On this site, the target residue to look at first is an arginine. It sits beside phenylalanines on a surface where most of the charged side chains are acidic, so a binder meets one isolated positive charge, several negative ones and some greasy aromatic patches. The target is a four-helix bundle copper-binding protein from Halobacteria (the sequence may be one domain of it), and the binder is a 64-residue miniprotein. Every structure and every outcome below is computed; nothing here was measured in a lab.

Target sequence: MYQPTQSGHQQVGGTQPRGLTFEDTLTRDMRVALHDFEEVATVCNWCAEECLGEMGMEECARLCQDVADLAILNVQFIARDSPFGIDLAETFAYAAEECERECAQHPHDHCQECAAVLRRAVDSTWAMLDAFESIPQGRSQVPSQQY

Starting binder, the first parent sequence: RPRPKSSAGLSSEERRRRIVEFLEEIQAGIEAVLDVPDPVLAARRREDVTKLASVVERFIEYLQ

Predicted starting complex, target first:
Amino acid sequence: MYQPTQSGHQQVGGTQPRGLTFEDTLTRDMRVALHDFEEVATVCNWCAEECLGEMGMEECARLCQDVADLAILNVQFIARDSPFGIDLAETFAYAAEECERECAQHPHDHCQECAAVLRRAVDSTWAMLDAFESIPQGRSQVPSQQY
Amino acid sequence: RPRPKSSAGLSSEERRRRIVEFLEEIQAGIEAVLDVPDPVLAARRREDVTKLASVVERFIEYLQ
């Protein structure tokens, strides 16, 4: 097992502006939302699969899958600092809230967990979007925003 | 146009309208989005727009 001691190529850089980790490029609100998107992608895909094994759950399954797809796109667009990321996040918030409402109607454990995860993601998404209004571009992990 | 602060106070019809407008803006602006000097950036933007439009269209159909 390698250690970050001084072997290899990396440990020499203790004095360099060591590369930002990806998370270092994000605001706090973005980090919270990103983790929630990843959890939505996981839990809502699981919920969709569980729903497909149960009668009368086709709409919940479809919506969970679509919301999970949007969450995955959020992760990708944040990582790339996509110019579409803000409008995607707003669209996700609407879709996640609809999916939460759908999941909350069902007594299954997977639906109730998905609804809870979605509620957290909706809240963190709006917190992230509100932070964008405080900064004209919103997130700027690399660019001129630091000016 | 100002972005809402949350979903609170928006009807389902208003949410659908904002999402449809977003899709229409993507489709109407696709030439401008792709008109950048860096071909790698243009290709990535095309891919992003295609994925986004596909998922958004599916969700708009759900809201009908």

That arginine is the target's R80, near F77 and F84. In the starting binder, D48 on helix 2 forms a salt bridge with it, while V49 and L52 pack on F84. At the far end of helix 2, R58 pairs with the target's D66 and D69, and Y62 reaches E59 and L63. Helix 1 and the N-terminal loop cover the region around D87, E90, Y94, E97 and W126.

The first candidate carries R18L/D48S/Y62R. In the parent sequence, R18 on helix 1 has a salt bridge with the target's E90, D48 has its salt bridge with R80 and packs on F77, and Y62 hydrogen-bonds to E59 while packing on E59 and L63. Predicted binding is much weaker, and the parent stays. The model finds no placement it trusts, so there are no new contacts to read. A likely factor is that R18L and D48S each remove a charge that had an opposite partner, but the three changes can't be separated.

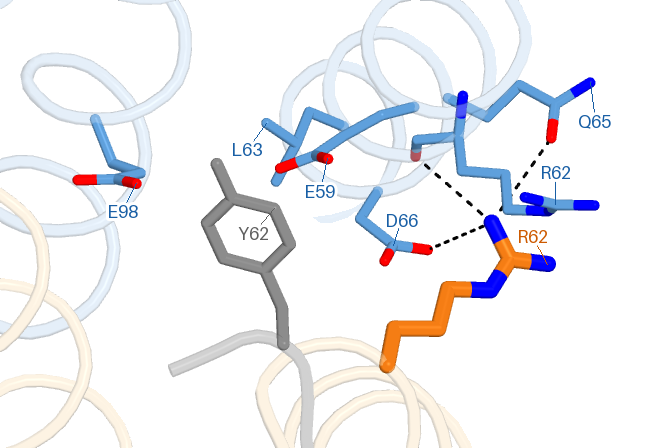
Close-up of Y62R, with the old side chain in gray, the new one in orange and the target's residues, including E59, L63 and E98, in blue. In every panel, a dashed line is a polar contact in that particular model; the discussion ignores those that don't recur across predictions.

Next comes S7N/F22L. S7, in the N-terminal loop, hydrogen-bonds to the target's E97 and packs on W126; F22, on helix 1, packs on D87 and L88. Predicted binding is weaker, and the parent is kept. N7 now bonds to E97 through its own backbone and adds a hydrogen bond to E98, so the loop keeps its polar contacts. L22 touches E90 and T91 instead, and L10 and R15 both lose their packing on Y94. Leucine is smaller than phenylalanine and not aromatic, which may be part of the cost, though S7N could contribute too.

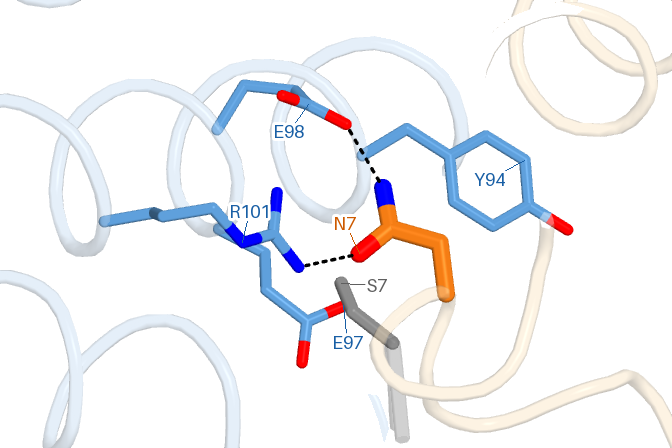
Close-up of S7N, with the old binder laid onto the new pose and the target's Y94, E97, E98 and R101 drawn.

Then S6T/F22T/D48Y. S6 packs on the target's W126, F22 on D87 and L88, and D48 holds R80 and packs on F77. Predicted binding is much weaker, so the parent doesn't change. Again no reliable arrangement comes out. Threonine offers far less greasy surface than phenylalanine, and tyrosine can't supply aspartate's negative charge to R80; either could plausibly matter.

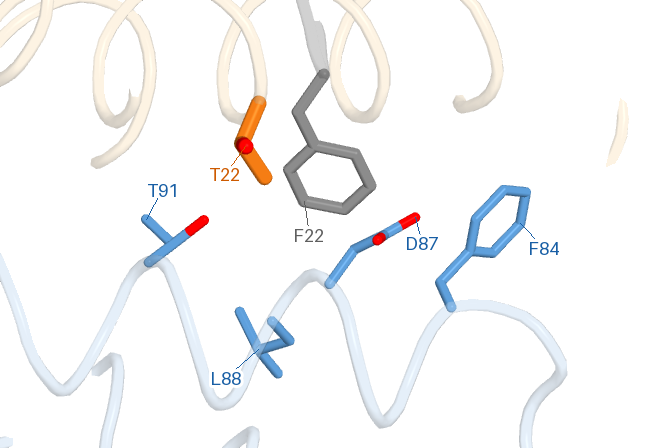
Close-up of F22T, with the target's F84, D87, L88 and T91 drawn.

The following candidate is S6W/D48I/R58K. S6 and D48 have the contacts just described, and R58 on helix 2 has salt bridges with the target's D66 and D69. Predicted binding is much weaker, and the parent holds. The model can't settle on a pose. R58K at least keeps its positive charge, whereas isoleucine at 48 leaves R80 without its acidic partner, so that loss is a reasonable suspect, not a proven one.

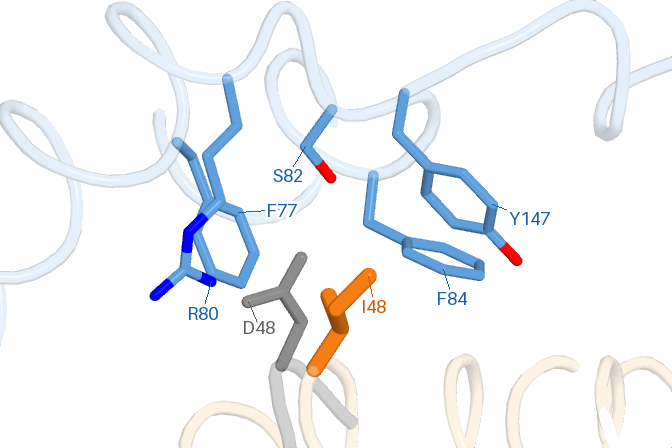
Close-up of D48I, with the target's F77, R80, S82 and F84 among the residues drawn.

P4K/R15E/F59L comes next. P4 packs on the target's W126. R15, on helix 1, packs on Y94 and pairs with E97, but also sits near the like-charged R101. F59, on helix 2, packs on L63, Y94, A95 and E98. Predicted binding is essentially unchanged, and the parent stays. That is surprising from the edited positions alone: K4 has only slight contact with W126, E15 now lies near the like-charged E97, and L59 keeps only A95. But the binder also shifts, and F22 gains E90, T91 and Y94 while R3 loses its salt bridge with E90 and S7 its hydrogen bond to E97. Perhaps F22's new packing offsets the losses.

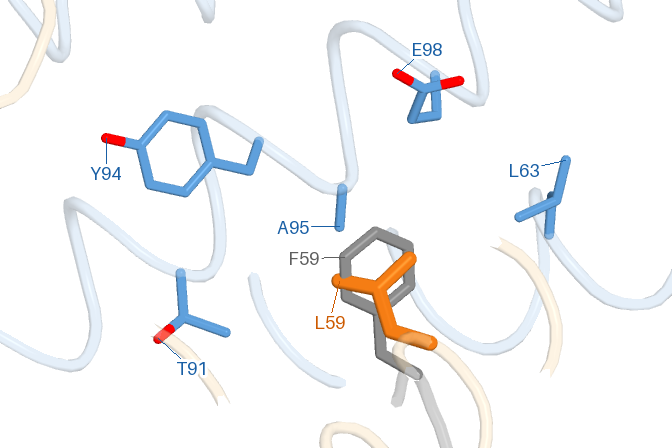
Close-up of F59L, with the target's L63, T91, Y94, A95 and E98 drawn.

Now P2R/K5R/E25R. P2 has no steady contact with the target, K5 forms salt bridges with D130 and E133, and E25 on helix 1 sits near D87, another negative charge. Predicted binding is much stronger, and all three changes carry forward into a new parent sequence. R2 just grazes E90 and E133; R5 keeps D130, loses E133 and packs on W126; R25 has no steady contact. The binder shifts, with F22 gaining E90 and Y94 and L23 gaining T91, while S7 loses E97 and L10 loses Y94. The set makes the binder more positive against an acidic surface and removes the E25–D87 clash of charge, which probably helps, but no single change can claim the gain.

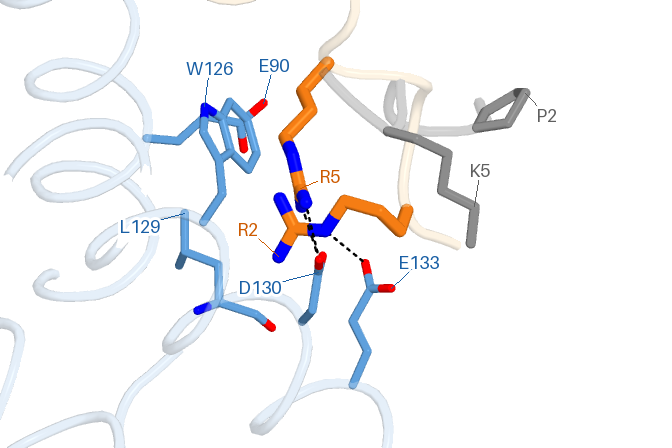
Close-up of P2R and K5R, with the old binder laid onto the new pose and the target's E90, W126, L129, D130 and E133 drawn.

On that parent, the next candidate is R2S/R16K/D48S. R2 has its slight contact with E90 and E133, R16 on helix 1 pairs with the target's E98, and D48 now packs on F77 and F84, hydrogen-bonds to S82 and keeps its salt bridge with R80. Predicted binding is much weaker, and the parent remains. None of the three new residues holds a steady contact, and as the binder shifts, R44 stops packing on R80. R16K preserves charge; D48S doesn't, so the loss of the negative partner for R80 is a likely contributor.

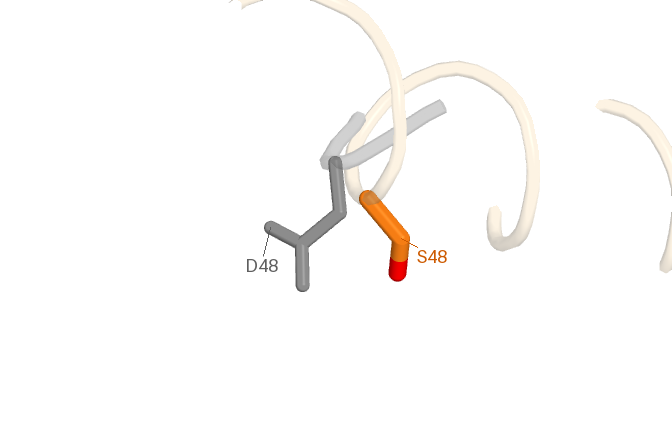
Close-up of D48S, with the old binder laid onto the new pose and no target residue close enough to be drawn.

R15K/L52F/Y62F follows. R15 pairs with the target's E97 and E98 near R101, L52 on helix 2 packs on L88, and Y62 hydrogen-bonds to E59 and packs on E59, L63 and E98. Predicted binding is much weaker, and the parent stands. Yet K15 keeps both salt bridges and adds Y94, F52 adds L73, and F62 keeps all of Y62's packing. The hydrogen bond to E59 is gone, since phenylalanine has no hydroxyl. Elsewhere F22 loses Y94, L23 loses T91 and D48 loses S82, while S7 regains E97. These contacts don't really explain so large a drop.

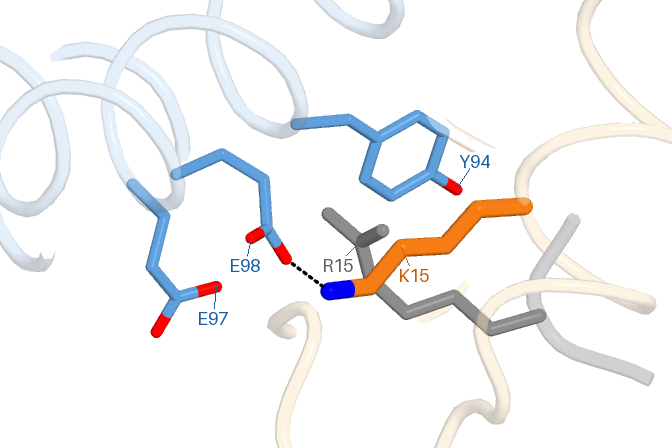
Close-up of R15K, with the old binder laid onto the new pose and the target's Y94, E97 and E98 drawn.

The next set is I26S/D48N/Y62K. I26, on helix 1, packs on the target's D87; D48 and Y62 have the contacts given above. Predicted binding is much weaker, with no change of parent. The predicted placement isn't dependable. Asparagine is close to aspartate in size but neutral, so it can't form the salt bridge with R80. That fits the drop, although I26S and Y62K came along with it.

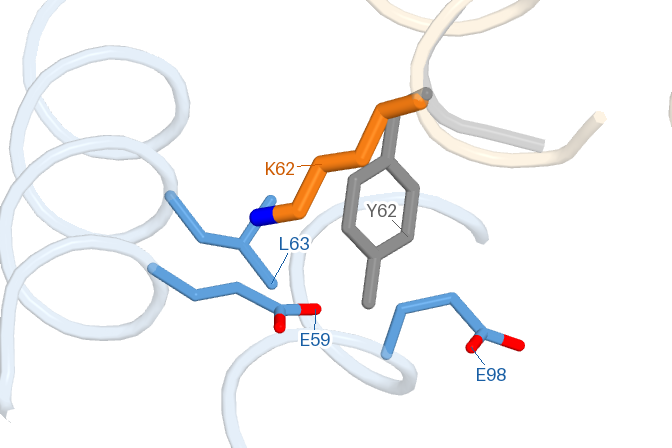
Close-up of Y62K, with the variant laid onto the earlier design's pose and the target's E59, L63 and E98 drawn.

I19V/F59L/E61T is another helix-only set. I19 packs on the target's Y94, F59 on Y94, A95 and E98, and E61 lightly touches the target's R62. Predicted binding is much weaker, and the parent is retained. V19 still packs on Y94, T61 has no steady contact, and L59 again keeps only A95. R15 also loses its salt bridge with E97, and V55 its packing on L73. The smaller, non-aromatic side chain at 59 is a candidate cause, but F59L also sat in the earlier set that came out level, so the case is open.

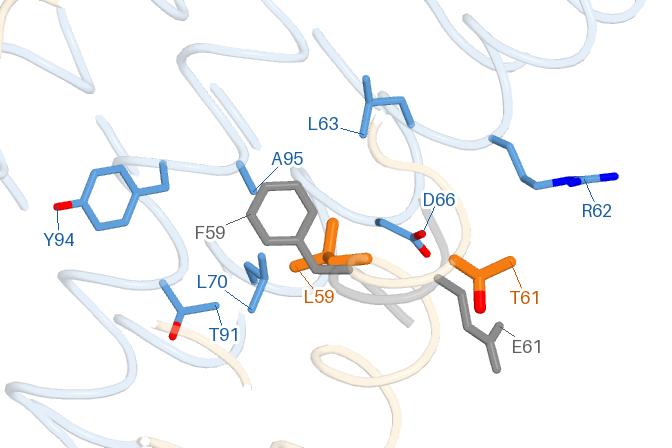
Close-up of F59L and E61T, with the target's R62, L63, D66, L70, T91, Y94 and A95 drawn.

D48L/V49F changes two neighbors on helix 2. D48 has its contacts with F77, F84, S82 and R80, and V49 packs on F84. Predicted binding is much weaker, and the parent is unchanged. No trustworthy pose results. Leucine can pack on aromatics but can't pair with R80's charge, which may be the problem; this pair alone can't rule out V49F.

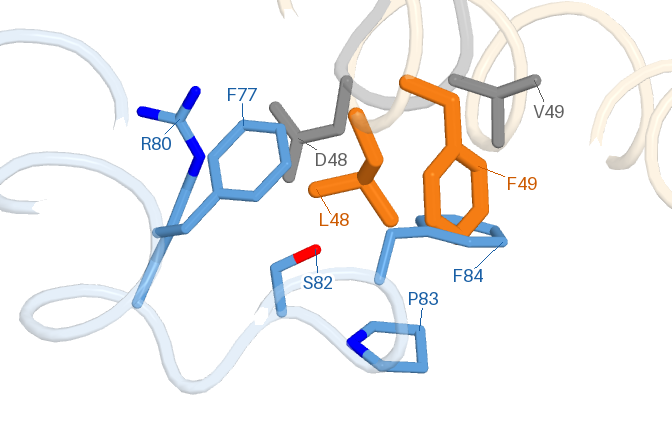
Close-up of D48L and V49F, with the variant laid onto the earlier design's pose and the target's F77, R80, S82, P83 and F84 drawn.

With R2W/R15Q/Y62E, the parent's R2 grazes E90 and E133, R15 pairs with E97 and E98, and Y62 holds E59, L63 and E98. Predicted binding is much weaker, and the parent survives. The model offers no usable pose. R15Q gives up a positive charge and Y62E adds a negative one near the target's E59 and E98, so lost attraction and added repulsion are both plausible.

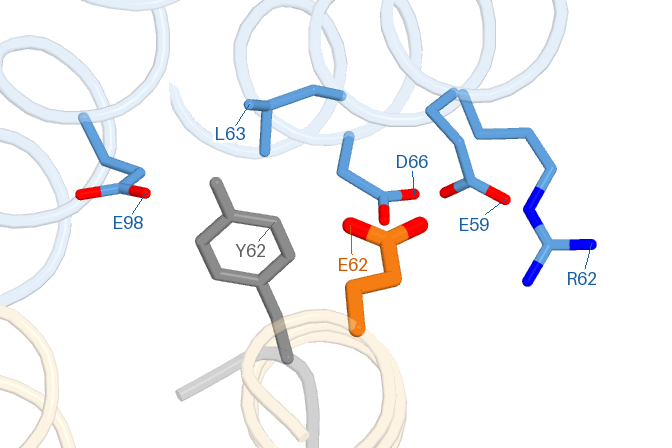
Close-up of Y62E, with the target's E59, R62, L63, D66 and E98 drawn.

P4F/R45H pairs a loop position with one on helix 2. In this parent, P4 has no steady contact with the target, and R45 packs on P83. Predicted binding is stronger, and both changes go into the new parent sequence. F4 now packs on the target's Y94, H45 keeps P83, and F22 adds T91, although R15 loses its salt bridge with E97. An aromatic side chain packing on Y94 is a sensible source of the gain, but R45H wasn't tested apart from it.

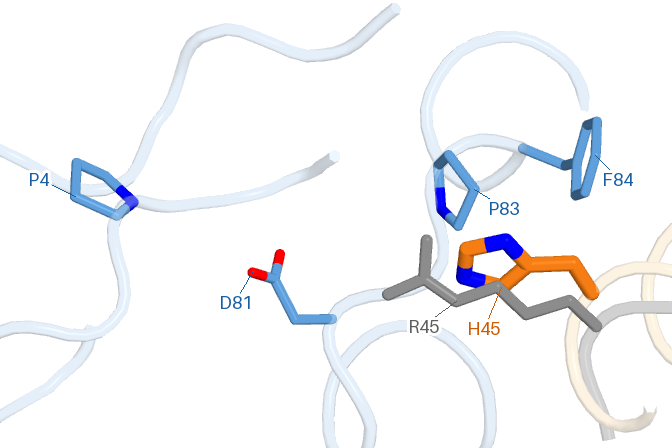
Close-up of R45H, with the target's P4, D81, P83 and F84 drawn.

L41Y/V49F is tried on the updated parent. L41, in the loop between the helices, has no steady contact, and V49 packs on the target's F84. Predicted binding is about level, and the parent stays. Y41 still touches nothing steadily, while F49 reaches F77 as well as F84. The binder shifts: R15 regains E97 but loses its packing on R101, and L23 loses T91. Gains and losses may cancel. V49F looks tolerable here, which makes D48L the stronger suspect in the earlier pair, allowing for the different parent.

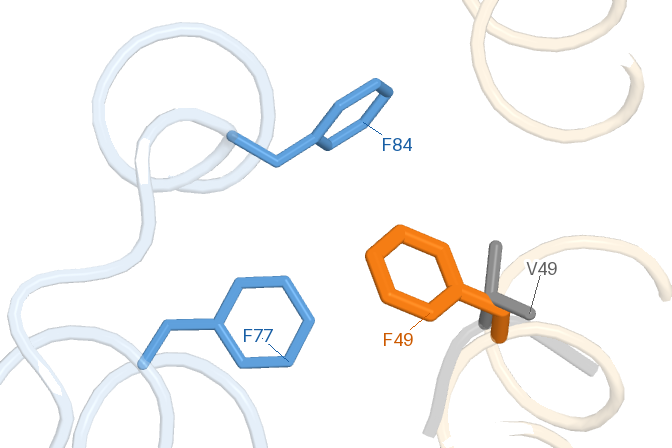
Close-up of V49F, with the old binder laid onto the new pose and the target's F77 and F84 drawn.

R2P/H45R puts the starting residues back at two positions. R2 lightly touches the target's W126 and E133, and H45 packs on P83. Predicted binding is weaker, and the parent keeps R2 and H45. P2 only grazes E90, and R45 packs on F84 instead of P83. R3 gains a salt bridge with E90 and Y62 regains E98, which evidently doesn't compensate. Losing a positive charge near acidic residues may explain part of it.

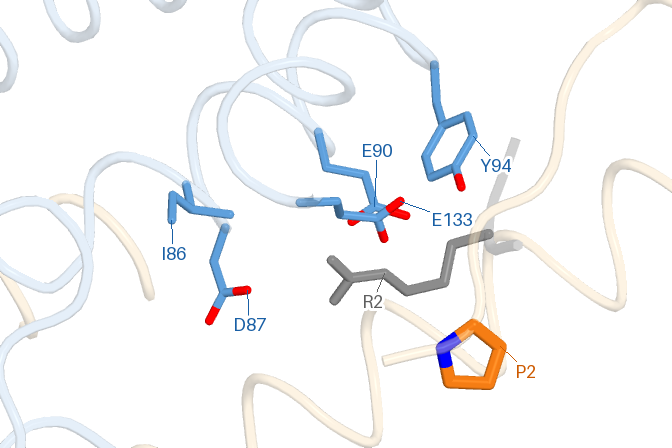
Close-up of R2P, with the target's I86, D87, E90, Y94 and E133 drawn.

R15Q/H45I/R58N alters both helices. R15 pairs with the target's E98 and packs on E98 and R101, H45 packs on P83, and R58 pairs with D66 and D69. Predicted binding is much weaker, and the parent persists. The model gives no credible placement. R15Q and R58N both replace a paired positive charge with a neutral side chain, a likely but unseparated cause.

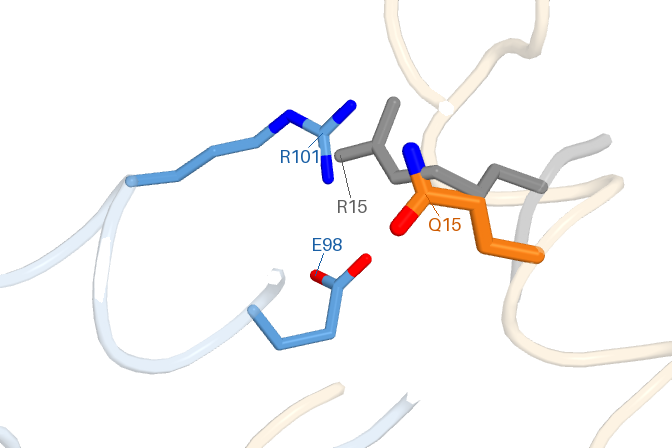
Close-up of R15Q, with the variant laid onto the earlier design's pose and the target's E98 and R101 drawn.

In R3M/F22I, R3 has slight contact with the target's E90 and Y94, while F22 packs on E90, T91 and Y94. Predicted binding is weaker, and the parent is kept. M3 packs on D123 and W126, and I22 on D87 and E90. S7 regains its hydrogen bond to E97, but F4 loses Y94 and L23 loses T91 as the binder shifts. Isoleucine lacks the aromatic ring that met Y94 and T91, a plausible part of the loss.

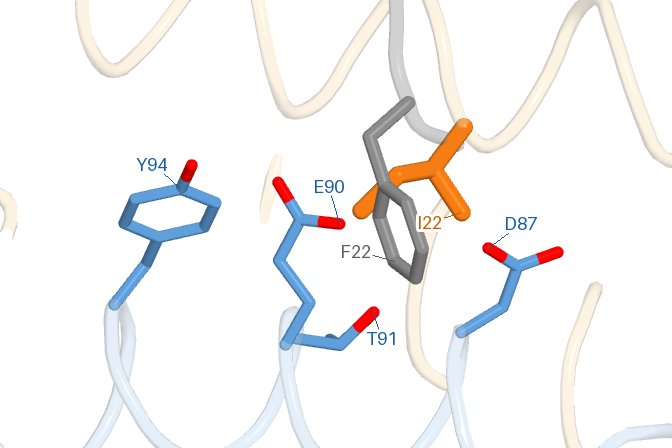
Close-up of F22I, with the old binder laid onto the new pose and the target's D87, E90, T91 and Y94 drawn.

That was the last candidate, so the best design overall is the parent with P2R, P4F, K5R, E25R and R45H. Its predicted binding is much stronger than the starting binder's.

Final binder sequence: RRRFRSSAGLSSEERRRRIVEFLERIQAGIEAVLDVPDPVLAARHREDVTKLASVVERFIEYLQ

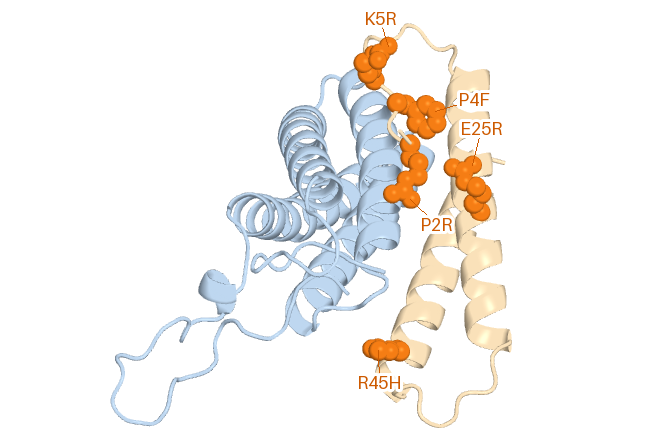
The whole final complex, with the target in pale blue, the binder in pale orange and the side chains that differ from the start as orange spheres.

So what does this target want? The predictions favor an acid at binder position 48, facing R80 with F77 and F84 alongside. Serine, asparagine, tyrosine, isoleucine and leucine there all came with much weaker predicted binding, though never as lone changes. Position 22 favors phenylalanine against E90, T91 and Y94: leucine and isoleucine went with moderate losses and threonine with a large one, always in company.

Position 62 favors tyrosine, which both packs and hydrogen-bonds near E59 and L63. Arginine, lysine, glutamate and phenylalanine all sat in much weaker sets. R58 is worth keeping opposite D66 and D69, since sets with lysine or asparagine there did badly. F59 suits the patch around Y94 and A95, but the evidence on leucine is split. R15 is similar: glutamine and lysine appeared in poor sets, glutamate in a level one.

At the N-terminus, the predictions favor positive charge near E90, D130 and E133, plus an aromatic at position 4 for Y94. Position 49 seems to accept either valine or phenylalanine against F84. The things to avoid are a neutral side chain opposite R80, a negative one near D87, and trading away helix 2's polar anchors for grease. Most of these changes were tested in groups, so single-change versions are the natural next check.